Interviewer: The target is a bacterial pentapeptide repeat-containing protein.

Its sequence: MFIADKEFQGIDYTQNRLPKGDYENCLFENCTFAKGYLDNQNFMECTFANCDLTNTNIKYTIFKESVFKDSKLVGLRFEDCNDFLLSVQFENCNLTLASFFKVGLKATSFLECRLIEVDFTETNLNKAIFYNCNLEKTIFFQTVLDEADLSTSFNFDIDPEKNSLRKAKFSKEGLIGLLKKHEIKIV

The starting minibinder: SIKVRIIFKLMNLSTQSLQSKPSEVDEVIQAAKNIIEIVKENKGDSKVLKLAVEVLEEVIQVLEDTNPKIEVLELLQDLVDEIKKNR

Backbone model:
Amino acid sequence: MFIADKEFQGIDYTQNRLPKGDYENCLFENCTFAKGYLDNQNFMECTFANCDLTNTNIKYTIFKESVFKDSKLVGLRFEDCNDFLLSVQFENCNLTLASFFKVGLKATSFLECRLIEVDFTETNLNKAIFYNCNLEKTIFFQTVLDEADLSTSFNFDIDPEKNSLRKAKFSKEGLIGLLKKHEIKIV
Amino acid sequence: SIKVRIIFKLMNLSTQSLQSKPSEVDEVIQAAKNIIEIVKENKGDSKVLKLAVEVLEEVIQVLEDTNPKIEVLELLQDLVDEIKKNR
Repeated sequence: MFIADKEFQGIDYTQNRLPKGDYENCLFENCTFAKGYLDNQNFMECTFANCDLTNTNIKYTIFKESVFKDSKLVGLRFEDCNDFLLSVQFENCNLTLASFFKVGLKATSFLECRLIEVDFTETNLNKAIFYNCNLEKTIFFQTVLDEADLSTSFNFDIDPEKNSLRKAKFSKEGLIGLLKKHEIKIV
Repeated sequence: SIKVRIIFKLMNLSTQSLQSKPSEVDEVIQAAKNIIEIVKENKGDSKVLKLAVEVLEEVIQVLEDTNPKIEVLELLQDLVDEIKKNR
């Protein structure tokens, strides 16, 4: 089923799932999918604004050039997606407990996001932008952060010996986030 | 638009490839054949043929970034070349 240029406003999809379809340039606003199903969908140039996707099943779903704004994305497992043409951007989202394990996120923007306890293990974040993000307890292990910009973000713990950081940007205040394993004291 | 329909067809084929048996090459060959059918349904419109080439070249570029099989890239490039010759 092909759906283009439609707005879905204030719909509860937890009882009756969004019909399987090819969604182009659609806006989902004030919708909830929480603990429900958004699997086997194709989204191209779609926006999810003020939506609740907490623990939503997204297996095999494709997100191409899609934007999440002001949304709860708690516990989402993006490694379950079909990564064909994957391109996402996040603005003012709560991604607490989300996983991007082995996902390619080259040049992805996280703008003003809560990235608490996120899994970026083996994630490609080359040239990614973390603008004013809280990265508390987020896992960086074998992560590619080359040319990534973390200069406005905080609470991260990134071991430079276990991640790739070539030309990554950090603020002076953020440099302690590269030394957390040593438990040094700053006075 | 025709570009959008082609992209969704490729998305659906990619998902079928993840859910099905081994021959990913066969899945992509079928995708290329489906694109040719869309072009044939709109033959005689040079704007449609130019759009089909632009979409296929974009798909090739995206597939190169996602580690495709070389055979798939060659098939798509041959399709682009054929469309350019028959515009």

Designer: Every structure here is predicted, and every verdict on binding is computed from those models rather than measured.

Interviewer: The first substitution is S17V, at a serine in the binder's helix 1 with no stable target contact. What happens?

Designer: Predicted affinity rises sharply, making this the current lead. Val17 has no stable contact either, but the interface shifts: target Phe84 trades binder Leu10 and Met11 for Leu73 and Glu74 on helix 4. The effect is probably indirect, perhaps through how the helices settle.

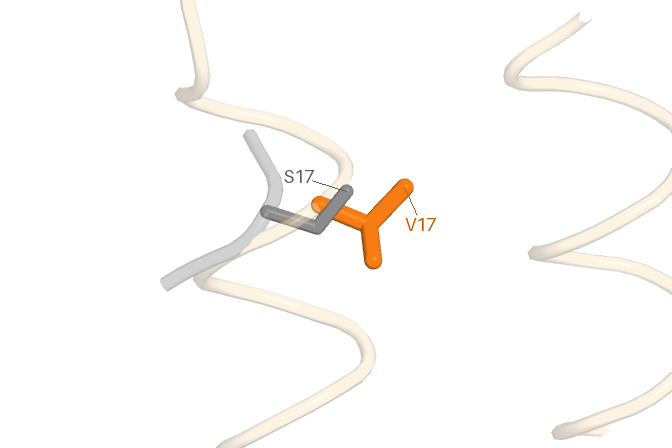
S17V, with no target residue near enough to draw; close-ups show old side chains in gray, new ones in orange and target residues in blue. In every panel, a dashed line is a polar contact in that particular model; the description keeps to bonds found in a majority of the models.

Interviewer: What about R87V? The binder's terminal arginine forms salt bridges with target Glu24 and Glu45.

Designer: It is predicted to weaken binding, so Arg87 stays. Valine finds no lasting partner, and that acidic patch probably needs a positive charge.

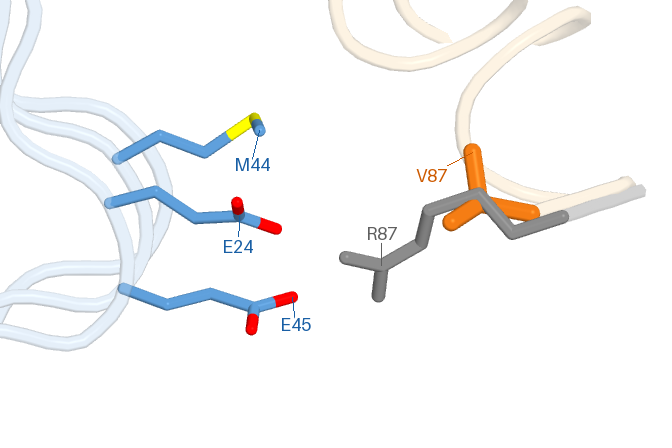
R87V beside target Glu24, Met44 and Glu45.

Interviewer: Take M11I+S14D+R87D. Binder Met11 lies against target Asn42, Met44, Ile62, Lys64 and Leu85, Ser14 hydrogen-bonds to target Asn82, and Arg87 has its salt bridges.

Designer: Predicted affinity falls steeply, and no reliable binding arrangement emerges. Aspartate at 87 may repel the target's glutamates, though any of these substitutions could contribute.

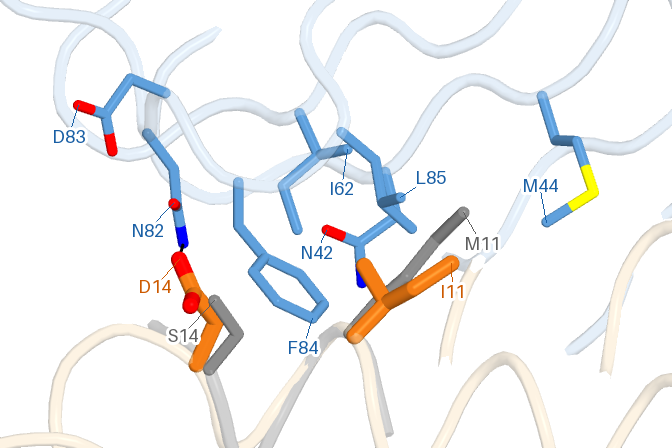
M11I and S14D near target Asn42, Met44, Ile62 and Asn82.

Interviewer: And L73A+V80M+D81E on helix 4? Leu73 touches target Phe84, Val80 touches target Leu85, and Asp81 pairs with target Lys64, close to Glu65.

Designer: That design is far inferior by the score. The new residues keep the same partners, so their contacts don't explain it. Altered side-chain sizes may disturb the fit elsewhere, as binder Leu18 moves from target Tyr60 to Phe84.

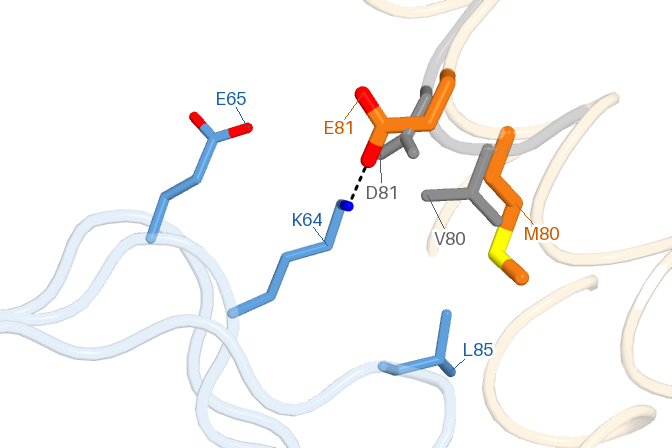
D81E and V80M with target Lys64, Glu65 and Leu85.

Interviewer: What does D81Q do alone, replacing the aspartate paired with target Lys64?

Designer: Predicted affinity decreases. Glutamine holds no steady contact, suggesting that the salt bridge outweighs any repulsion from target Glu65.

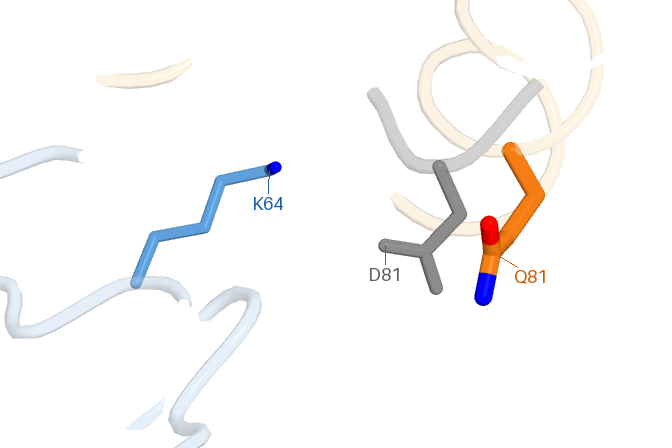
D81Q beside target Lys64.

Interviewer: Next is M11F+T15N+K84F. Met11 occupies the patch around target Ile62, Thr15 contacts target Tyr60 and Asn82, and Lys84 lies along target Met44 and Lys64, with salt bridges to Glu45 and Glu65.

Designer: This is predicted to strengthen binding, and all three join S17V in the current lead. Binder Phe11 keeps methionine's partners, perhaps filling the space better. Asn15 hydrogen-bonds to target Asn82 and now to the Tyr60 backbone. Binder Phe84 gives up the salt bridges but rests against target Met44, Glu45 and Glu65. No single substitution can take the credit.

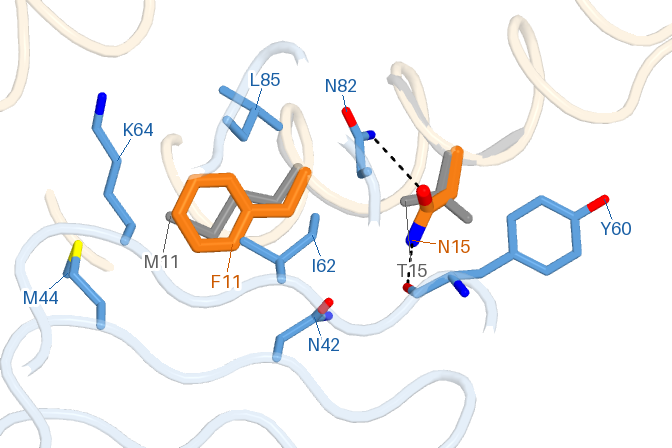
M11F and T15N among target Met44, Tyr60, Ile62 and Asn82.

Interviewer: How about K43I, at a binder loop residue with no regular target partner?

Designer: Predicted affinity is essentially unchanged, and the current lead stands. Isoleucine doesn't engage the target either.

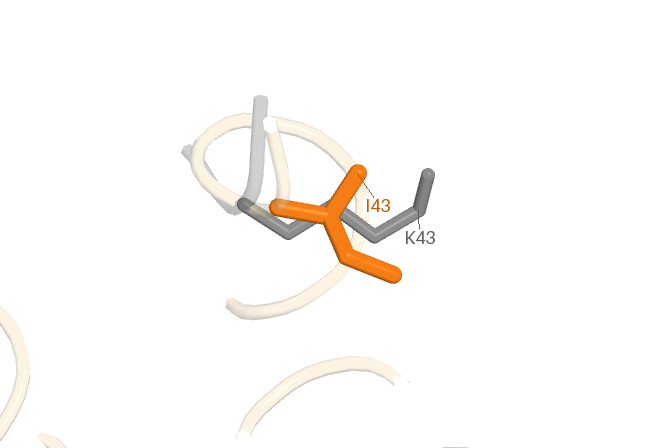
K43I, with no target residue in drawing range.

Interviewer: Consider V4P+N42H+Q77K. Val4 touches target Phe2, Glu24 and Met44, binder Asn42 has no stable partner, and Gln77 leans on target Phe84 and hydrogen-bonds to its backbone.

Designer: The design is inferior by the score. Pro4 retains only target Glu24, His42 stays unengaged, and Lys77 loses the hydrogen bond. Either loss could matter, and proline may also distort helix 1.

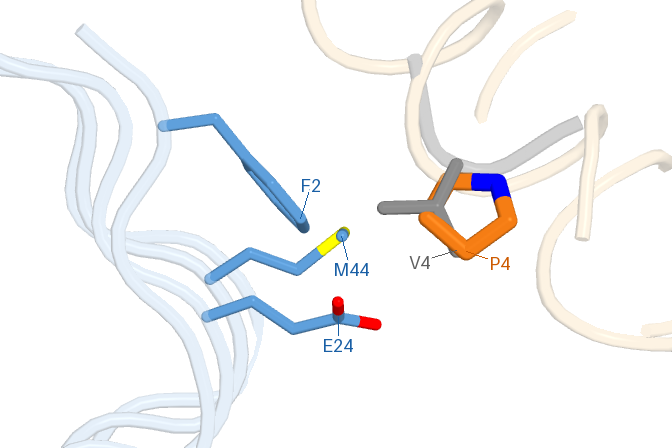
V4P facing target Phe2, Glu24 and Met44.

Interviewer: And I7Y+N15M+Q77D? Ile7 touches target Met44, Asn15 bonds to target Tyr60 and Asn82, and Gln77 to target Phe84.

Designer: Predicted affinity falls a long way, leaving the binder's placement uncertain. Tyrosine may crowd the interface, and methionine cannot reproduce asparagine's hydrogen bonds, but the causes can't be separated.

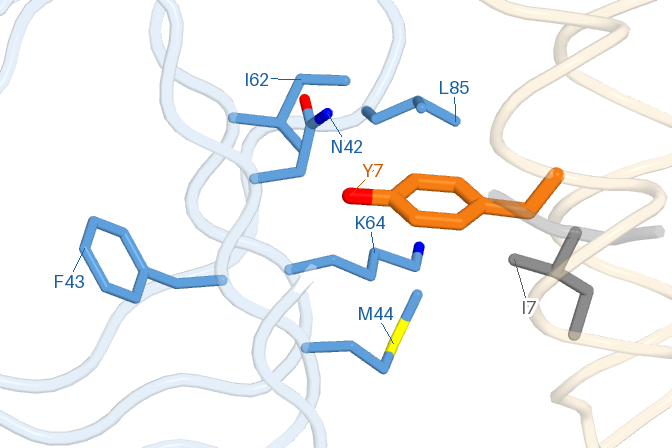
I7Y near target Met44, Ile62 and Lys64.

Interviewer: What about Q77K by itself, at the glutamine bonded to the backbone of target Phe84?

Designer: It is about level with the current lead by the score, and isn't kept. Lysine still lies against target Phe84, so the lost hydrogen bond seems dispensable. That makes V4P the likelier cause of the decline with V4P+N42H+Q77K.

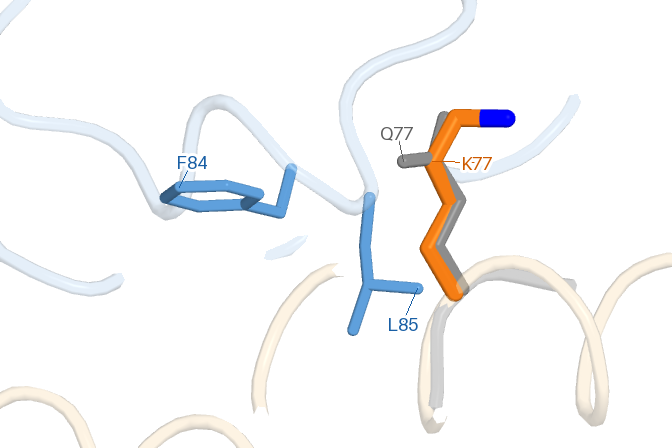
Q77K beside target Phe84 and Leu85.

Interviewer: Then I6V+Q61E+V62I, at binder positions without persistent target contacts?

Designer: Predicted affinity hardly moves, so the current lead remains. The replacements also stay off the interface, which probably explains the tolerance.

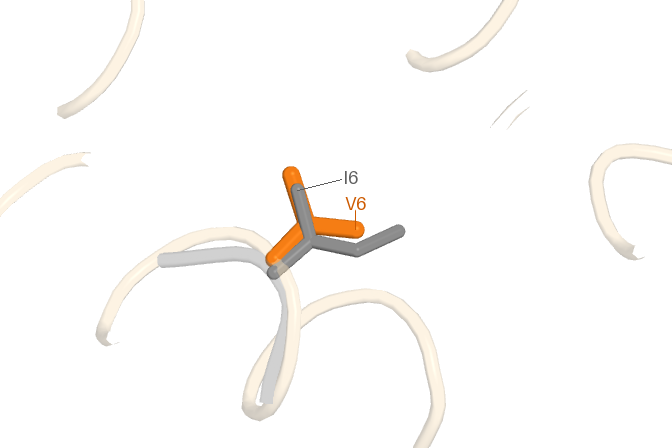
I6V, with no target residue close enough to show.

Interviewer: Take F11E+Q19S+D81Q. Phe11 covers the patch around target Ile62, Gln19 touches target Tyr60, and Asp81 pairs with target Lys64.

Designer: Binding is predicted to weaken greatly, with no dependable model of the complex. Burying glutamate against a largely nonpolar patch is probably costly, and D81Q is already unfavorable alone.

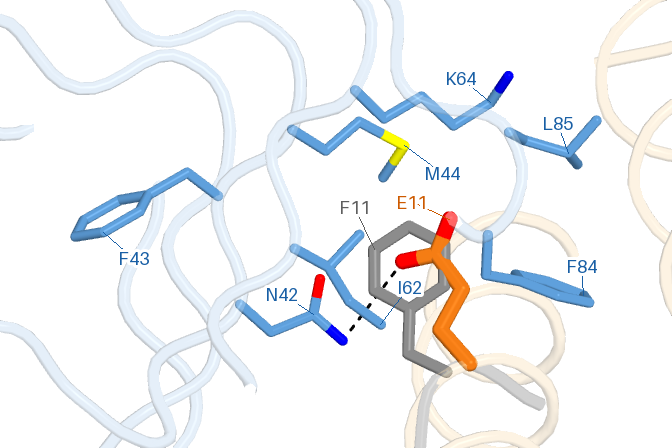
F11E amid target Met44, Ile62, Lys64 and Leu85.

Interviewer: What of F8N+N15M+F84I? Phe8 spans target Phe2, Asp22, Tyr23, Glu24, Asn42 and Met44. Asn15 bonds to target Tyr60 and Asn82, while binder Phe84 meets target Met44, Glu45 and Glu65.

Designer: By the score it is far inferior, and its contacts are too uncertain to read. Losing Phe8's broad ring is a plausible cause, although N15M also appears in another steep decline.

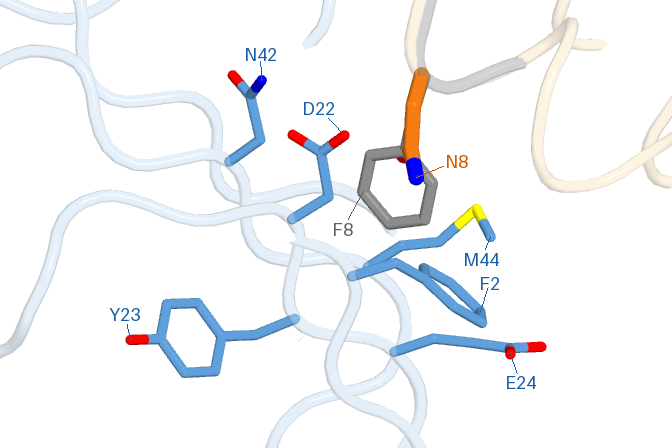
F8N, overlaid on the current lead's pose, with target Phe2, Tyr23, Glu24 and Met44.

Interviewer: And E74L+Q77I+D81Q? Glu74 and Gln77 contact target Phe84, and Asp81 has its salt bridge to target Lys64.

Designer: Predicted affinity falls. Leu74 loses touch with the target, Ile77 rests on target Phe84 and Leu85, and Gln81 only hydrogen-bonds to target Lys64. Losing the charge pair may account for it, as with D81Q alone.

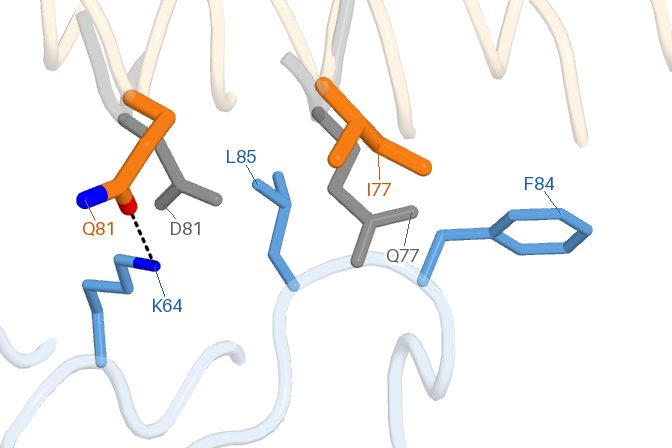
Q77I and D81Q with target Lys64, Phe84 and Leu85.

Interviewer: How does V4R+F8Y+L18K fare? Val4 and Phe8 share the surface around target Phe2, Glu24 and Met44, and Leu18 touches target Tyr60 and Asn82.

Designer: There is a large decrease in predicted affinity. Arg4 gains a salt bridge and Tyr8 a hydrogen bond to target Glu24, while Lys18 pairs with target Asp83. But these positions lose packing against target Met44, Tyr23 and Tyr60, respectively. The new polar links apparently don't repay that loss and the cost of shedding water.

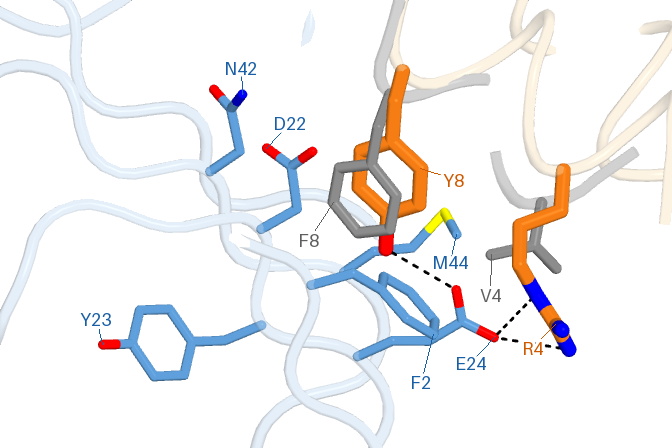
F8Y and V4R against target Phe2, Tyr23, Glu24 and Met44.

Interviewer: What about N12D+K47E+Q77K? Asn12 hydrogen-bonds to target Asn42, binder Lys47 has no steady partner, and Gln77 bonds to target Phe84.

Designer: Predicted affinity stays about the same, and nothing is carried forward. Asp12 keeps its hydrogen bond despite the like charge of target Asp22, Glu47 stays clear, and Lys77 still touches target Phe84. The contacts that matter seem preserved.

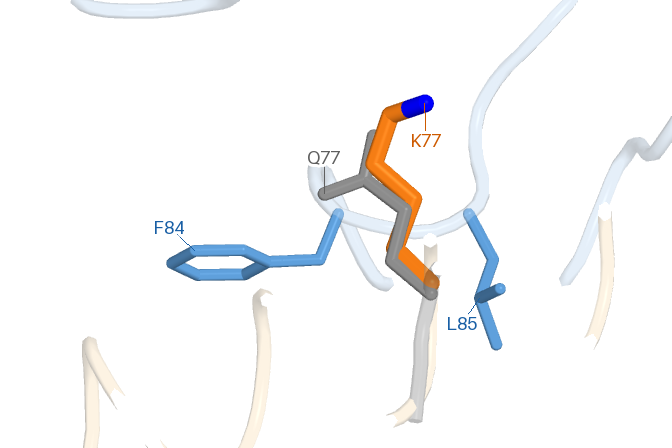
Q77K next to target Phe84 and Leu85.

Interviewer: Which design comes out best overall?

Designer: S17V+M11F+T15N+K84F, which is far superior to the start by the score and has a confidently predicted interface.

Its sequence: SIKVRIIFKLFNLSNQVLQSKPSEVDEVIQAAKNIIEIVKENKGDSKVLKLAVEVLEEVIQVLEDTNPKIEVLELLQDLVDEIFKNR

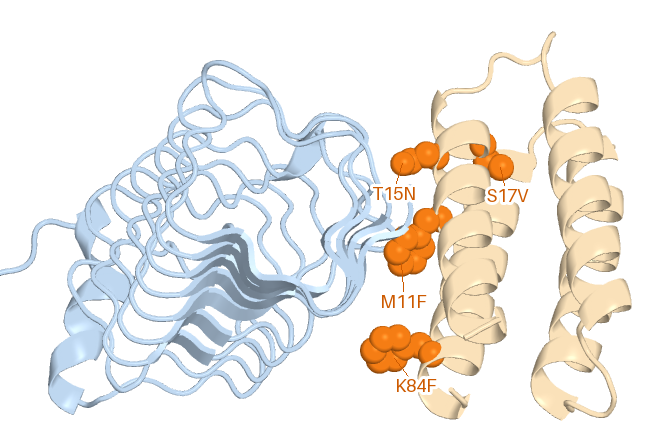
The whole complex, with the target pale blue, the binder pale orange and the substituted side chains as orange spheres.

Interviewer: So what does this target want from a binder?

Designer: The predictions favor a nonpolar face on helix 1, with Val4, Ile7, Phe8 and Phe11 covering the target's strands around Met44. Further along, binder Ser14 and Asn15 supply hydrogen bonds, and Leu18 packing, at the target loops bearing Tyr60 and Asn82. Valine at binder position 17 helps, apparently indirectly.

On helix 4, the models favor Leu73 and Val80 against target Phe84 and Leu85, and accommodate phenylalanine at binder position 84. Single substitutions support a negative charge at 81 for target Lys64 and a positive one at 87 for target Glu24 and Glu45, while 77 accepts glutamine or lysine.

The predictions argue against removing those charges, putting polar or charged side chains at 4, 8, 11 or 18, placing proline at 4, enlarging 7, using methionine at 15, or resizing helix 4's packing residues. Except for the charges at 81 and 87, those warnings rest on combined substitutions and are less certain individually.